Biochemist: The target is the 3-isopropylmalate dehydratase small subunit: MKGTAWKFGNDIDTDIIVPGRYLIYTDEERLSQHCMEGLDPEFNEKCKKGDFIVAGTNFGCGSSREHAPIALKGVGVSAVIAESFARIFYRNATNVGVPLLEAPGISKIVEDGEEITVDMENATITNENGESIEFKKLPPFMLEILEQGGLIEYLKNKR

The starting antibody Fv, with heavy (HC) and light (LC) chains each numbered sequentially, is: VH: QVQLVQSGAEVKKPGASVKVSCKASGYTFTDHKMHWVRQAPGQGLEWMGWIYPGSDYTNFAQIFQGRVTLTRDTSISTAYMDLNRLKSDDTAVYYCARGLIIEGSDSGNLLDVWGAGTTVTVSS VL: DIQMTQSPSSLSASVGDRVTITCQASQDINDDLNWYQQQPGKAPKLLIYDADSLYTGVPSRFSGSGSGTDFTFTISSLQPEDIGTYYCQQLFLLYTFGGGTKLEIK

Predicted starting complex, target first:
């Protein structure tokens, strides 16, 4: 899988992913329009289906609400790749079917806007310079979601 | 070692504006939200809003929409709270507080370090 | 908006007493609840986060419990320095403080 990396830092909390003024919404469509607005108000307009979010440590910390996972699902990213995830966020995002790849060292090899290649079979991520790192292997159903270009495509293909 | 130093007390007339500063030290200013909380005399704590200095993004309690502006200057690690169209019931102590995120934890926006507060008095 | 109802609004207890303060949320907030202490004339201090986790440096006589809508804060053995007002705060949707519980020493 190939796509553009949207690189962010450490400790991206749920307030930053979906700001509080939008928490009256619960649907993917409306929440995705404000995804990552706390860092990049243009993200939801510029992000293309198949792109990746790349982040540092503790992505998804803060509130245990499900609004941020729902927004990420609605944006159509192929996966979120991070140094680490907050444990409750990982559970919430898994429950709504957002693909999460834990890849220690990813921040050192990927630059914002760079095209990256994700090999799900070998559990590797490769940058434009050919430098690779491993991510923690996903369960087979999550691999299928990623192979189809994300959860939205997987659901469209699965009836 | 983490400190938040607020500007001094202010006396204002109704209809005026006030700007309270909060200078941070001992941590990376751009990594944590700065919250503003006020307390009227003899009353409880009232959350006003936060600013994320890294992106300049803000969010407010609905009661303050249109009256409060939160800004920051990252070159001097300072957050600012501007409140306009002051009324007598805006008389309060205004606190800044850091929203701590504990790395490796699920927790975020723990108001762990507070400024000493800035008394704003609105009187005719 | 999530409302936080704190009980009691005030209470008086003796040194050594067990003190219990409650907070009720208007809807399920999971464990997204913090407890703060504000001593007279001072800024608030964080005591408990995530309903039951003790913040660094906070004495072990302080504890929290609960989840969902009903939360309890306990001081196992009241000390003279524990005088002040105690606030719960939800952080599930925005940030709402309870009305406070003023604790006085008899």

Where do they meet?

Structural biologist: HC loops cover the target's acidic D11, D13 and D15, reaching R21, E37–L39 and R87–I88, while LC loops meet G20, L23 and S63–R65. All structures and binding effects here are computed, not measured.

Biochemist: Is LC L93F worth pursuing for binding?

Structural biologist: No, predicted binding is far worse. In CDR-L3, L93 rests against target L23. Phenylalanine leaves no reliable pose, perhaps because its ring is too bulky there.

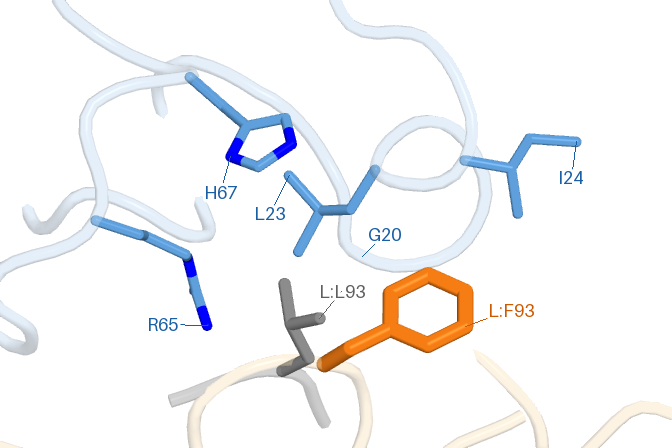
LC L93F near target L23 and R65, with the old side chain gray, the new orange and target residues blue. Here and below, any dashes link polar atoms that lie close in one sampled model; the discussion ignores those that don't recur across predictions.

Biochemist: So if I introduce HC Y57W/G108E/N109Y with LC L91E, does binding go down?

Structural biologist: Yes, it drops steeply in the prediction, with no dependable pose. Tryptophan lacks the hydroxyl of CDR-H2's Y57, which hydrogen-bonds to target R21 and E37. HC N109 bonds to target D13 and D15, and the added glutamates may be unwelcome near those acids.

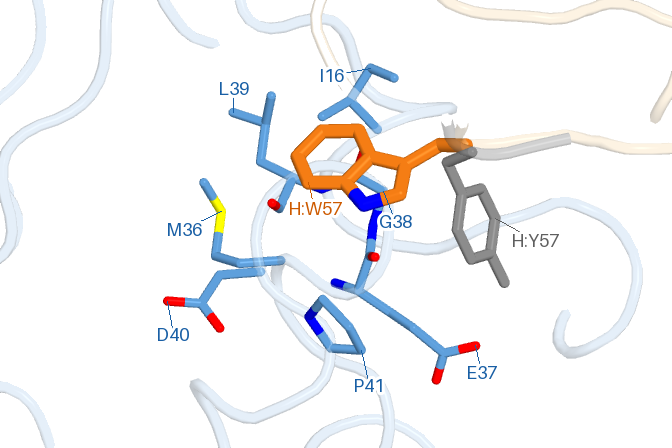
HC Y57W overlaid on the reference pose, near target E37, G38 and L39.

Biochemist: Does the antibody bind better with HC Y57N/I101L?

Structural biologist: No, it is modelled as far worse, without a settled pose. Asparagine probably cannot replace the ring lying across target P19, E37 and G38, though I101L also reshapes a contact with target D11 and C61.

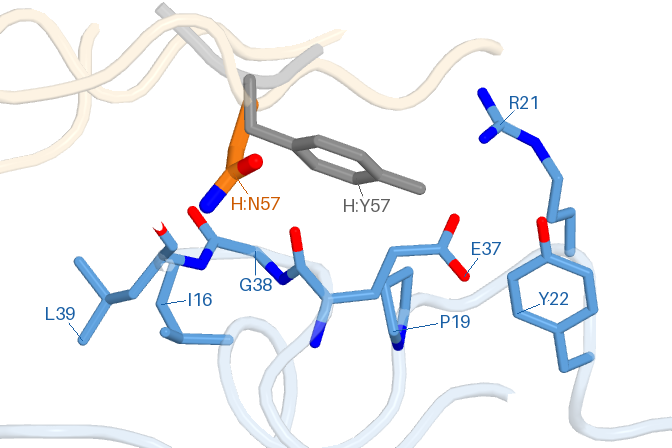
HC Y57N overlaid on the reference pose, near target P19, R21 and E37.

Biochemist: Claim: HC Y52L/N109P with LC D32N/F92A beats the reference. Agree or disagree?

Structural biologist: Disagree; computed binding is much worse, and no convincing pose emerges. HC Y52 lies against target I16 and L39, proline cannot donate HC N109's hydrogen bonds, and LC D32 and F92 hold target S63–R65. Any of these changes could be responsible.

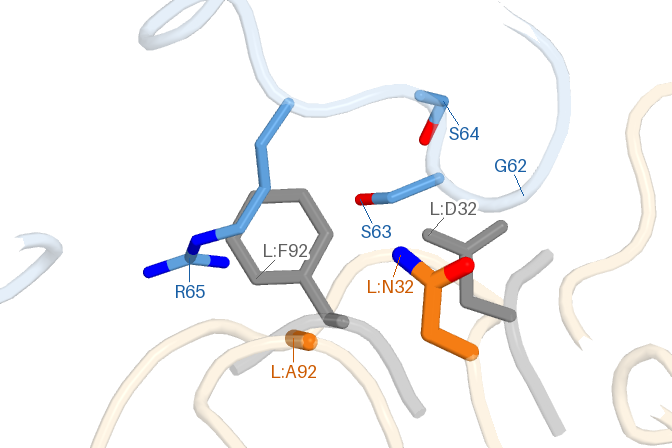
LC D32N/F92A beside target S63, S64 and R65.

Biochemist: Is HC E103R worth pursuing?

Structural biologist: Yes, it is predicted to bind better and becomes the reference. This CDR-H3 glutamate only grazes target N58; arginine grazes N10 and D11 instead, and HC N59 gains a hydrogen bond to target R21. Positive charge plausibly suits the acidic neighbourhood.

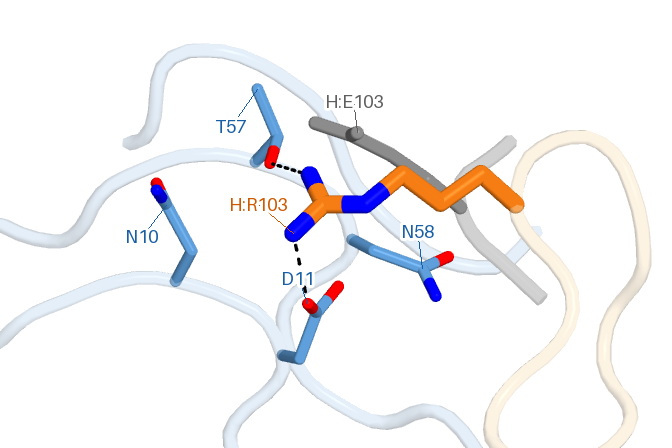
HC E103R near target N10, D11 and N58.

Biochemist: If I introduce HC R103E with LC L91E/L94M/Y95R, does binding go down?

Structural biologist: Yes, predicted binding falls sharply. LC R95 replaces tyrosine's hydrogen bond and packing on target D15 with a salt bridge, but HC Y57 loses target E37 and LC M94 barely reaches target G20. Restoring negative charge at HC 103 may also hurt.

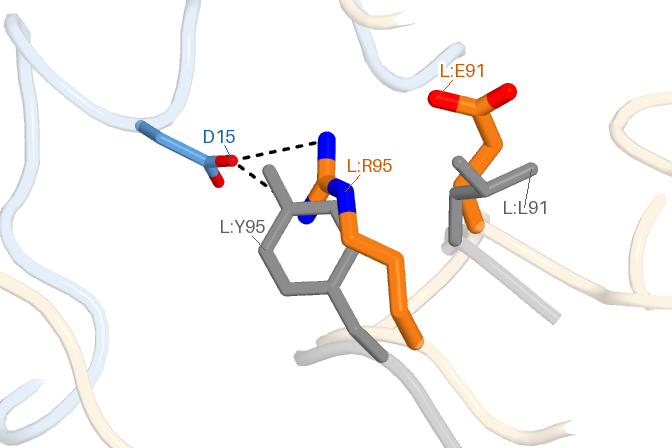
LC Y95R/L91E with target D15.

Biochemist: Is binding better with HC R103Y/D106W?

Structural biologist: No, it is computed to be far worse, with no trustworthy pose. In CDR-H3, D106 hydrogen-bonds to the backbone of target G62, R87 and I88. Tryptophan may not fit there, and tyrosine removes the charge near target D11.

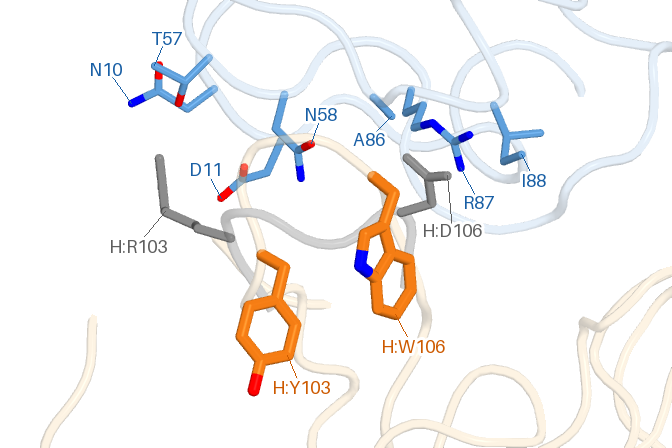
HC D106W/R103Y near target D11, N58, R87 and I88.

Biochemist: Claim: HC G108S with LC L94M beats the reference. Agree?

Structural biologist: Agree, predicted binding improves, and both are carried forward. HC G108 only brushes target G62, whereas serine hydrogen-bonds to D13. LC M94 sits against target G20 as leucine does. Some packing on target L39 and C61 is lost. The new bond is a plausible cause, but neither substitution is tested alone.

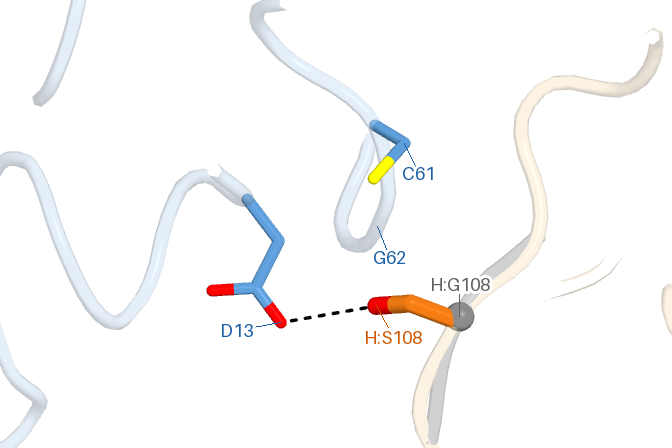
HC G108S near target D13, C61 and G62.

Biochemist: Is HC R103E/S108P worth pursuing?

Structural biologist: No, modelled binding is much worse and the pose is uncertain. In this reference, R103 forms a salt bridge with target D11, which glutamate would probably repel. Proline also removes the hydroxyl that bonds to target D13.

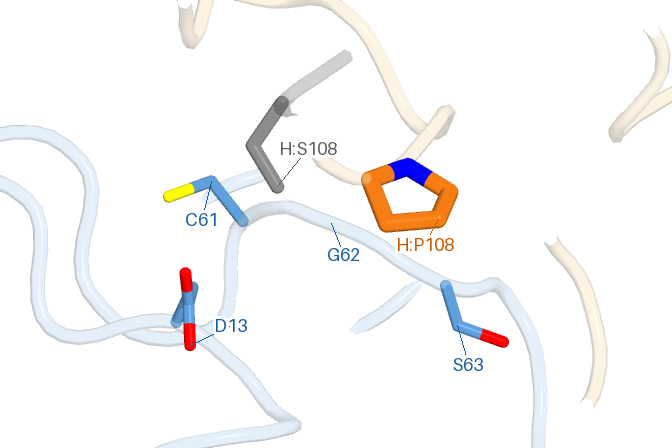
HC S108P near target D13, C61 and G62.

Biochemist: If I introduce LC L93N, does binding go down?

Structural biologist: No, it holds steady in the prediction, so the reference stays. Asparagine still lies against target L23, suggesting this contact needs no hydrophobic side chain.

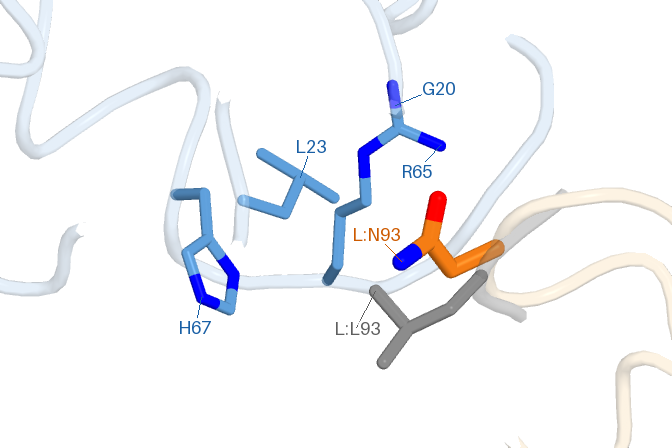
LC L93N near target G20, L23 and R65.

Biochemist: Does it bind better with HC W50N/Y52W/S55T/D106I?

Structural biologist: No, far worse by prediction. W50 covers target D15 and I16, while asparagine hardly reaches D15. W52 and T55 find packing partners, but I106 retains only a contact with target I88, losing the hydrogen bonds. HC Y57 also releases target R21. The losses presumably outweigh the new packing.

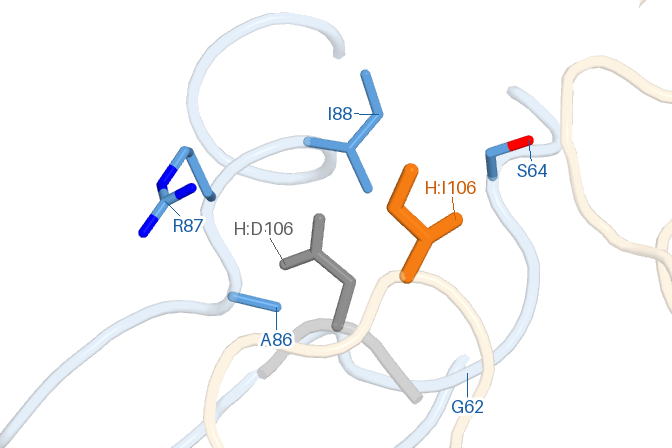
HC D106I near target G62, R87 and I88.

Biochemist: Claim: HC Y52T/R103E/D106G with LC L91E beats the reference. Agree?

Structural biologist: Disagree; expected binding is much worse, with no credible pose. The HC gives up the ring against target I16, the salt bridge to D11 and the side chain at R87 and I88 together, so blame cannot be divided.

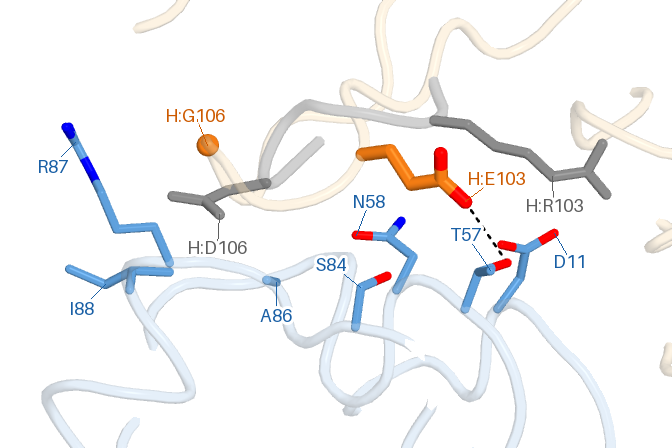
HC D106G/R103E near target D11, R87 and I88.

Biochemist: Is LC L93A worth pursuing?

Structural biologist: Not for binding; the prediction is essentially unchanged. Alanine only skims target L23 and R65, so leucine's packing apparently contributes little. This position seems to tolerate shrinking better than enlargement.

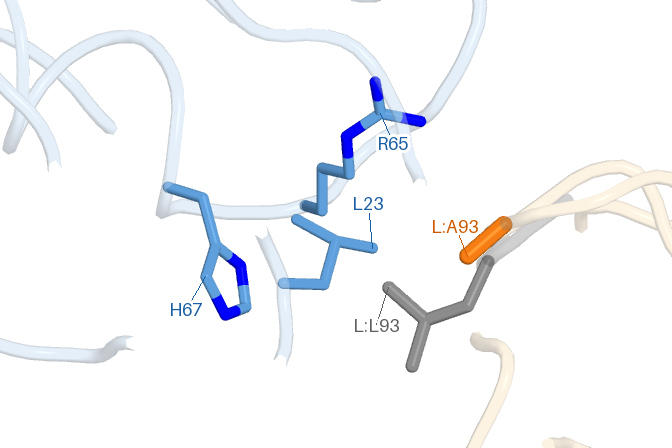
LC L93A near target L23, R65 and H67.

Biochemist: If I introduce HC T58S/D106N/S107G/N109M, does binding go down?

Structural biologist: No, computed binding holds steady, and the reference stays. S58 keeps the backbone bond to target R21. N106 touches only target I88, but G107 takes over the backbone bond to G62. M109 lies against target D13 instead of hydrogen-bonding. Regained packing on target L39 and C61 may offset the losses.

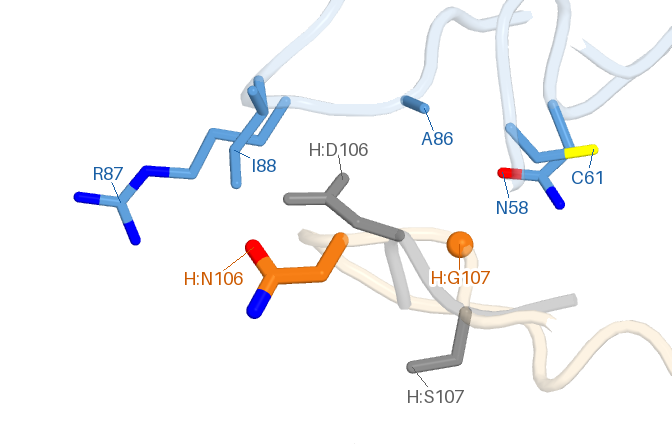
HC D106N/S107G near target N58, C61, R87 and I88.

Biochemist: Does it bind better with HC P53R/L110I and LC F92Y/L93N?

Structural biologist: Yes, predicted binding is better, and all four are kept. In CDR-H2, P53 has no stable target contact, whereas arginine hydrogen-bonds to the backbone of target N10 and D11. HC 110 makes no lasting contact either way. LC Y92 keeps target R65 but loses S63 and S64, and LC N93 touches target G20 as well as L23. Since L93N alone is neutral, I suspect the arginine, though nothing isolates it.

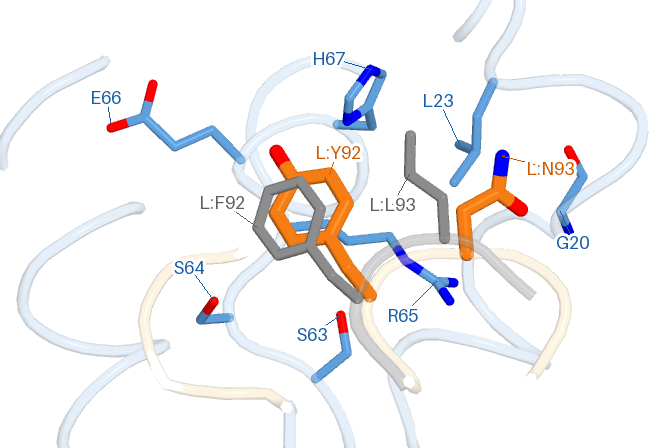
LC F92Y/L93N near target G20, L23, S64 and R65.

Biochemist: Which design is best overall?

Structural biologist: That one, carrying HC P53R/E103R/G108S/L110I and LC F92Y/L93N/L94M. It has a confidently modelled interface and is predicted to bind far better than the start: VH: QVQLVQSGAEVKKPGASVKVSCKASGYTFTDHKMHWVRQAPGQGLEWMGWIYRGSDYTNFAQIFQGRVTLTRDTSISTAYMDLNRLKSDDTAVYYCARGLIIRGSDSSNILDVWGAGTTVTVSS VL: DIQMTQSPSSLSASVGDRVTITCQASQDINDDLNWYQQQPGKAPKLLIYDADSLYTGVPSRFSGSGSGTDFTFTISSLQPEDIGTYYCQQLYNMYTFGGGTKLEIK

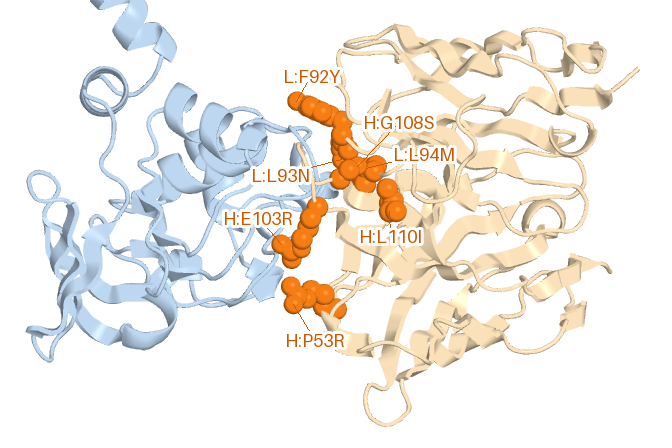
The final complex, target pale blue and binder pale orange, with side chains that differ from the start as orange spheres.

Biochemist: What does this target want from a binder?

Structural biologist: The predictions favor positive charge and hydrogen-bond donors facing its N10–D15 stretch: HC K33, R53, R103 and N109, plus LC Y95. Among the kept substitutions, only HC E103R improves the prediction alone. They also favor keeping aromatic HC W50, Y52 and Y57 over target I16, P19 and E37–L39, and LC D32 and an aromatic LC 92 against target S63–R65, though that evidence comes from combined substitutions.

HC 106 appears to suit aspartate or asparagine beside target R87 and I88, and LC 93 accepts leucine, asparagine or alanine. Avoid phenylalanine at LC 93 and glutamate at HC 103. Be wary of glutamate at LC 91 and proline at HC 108 or 109, which appear only in combinations predicted to bind much worse.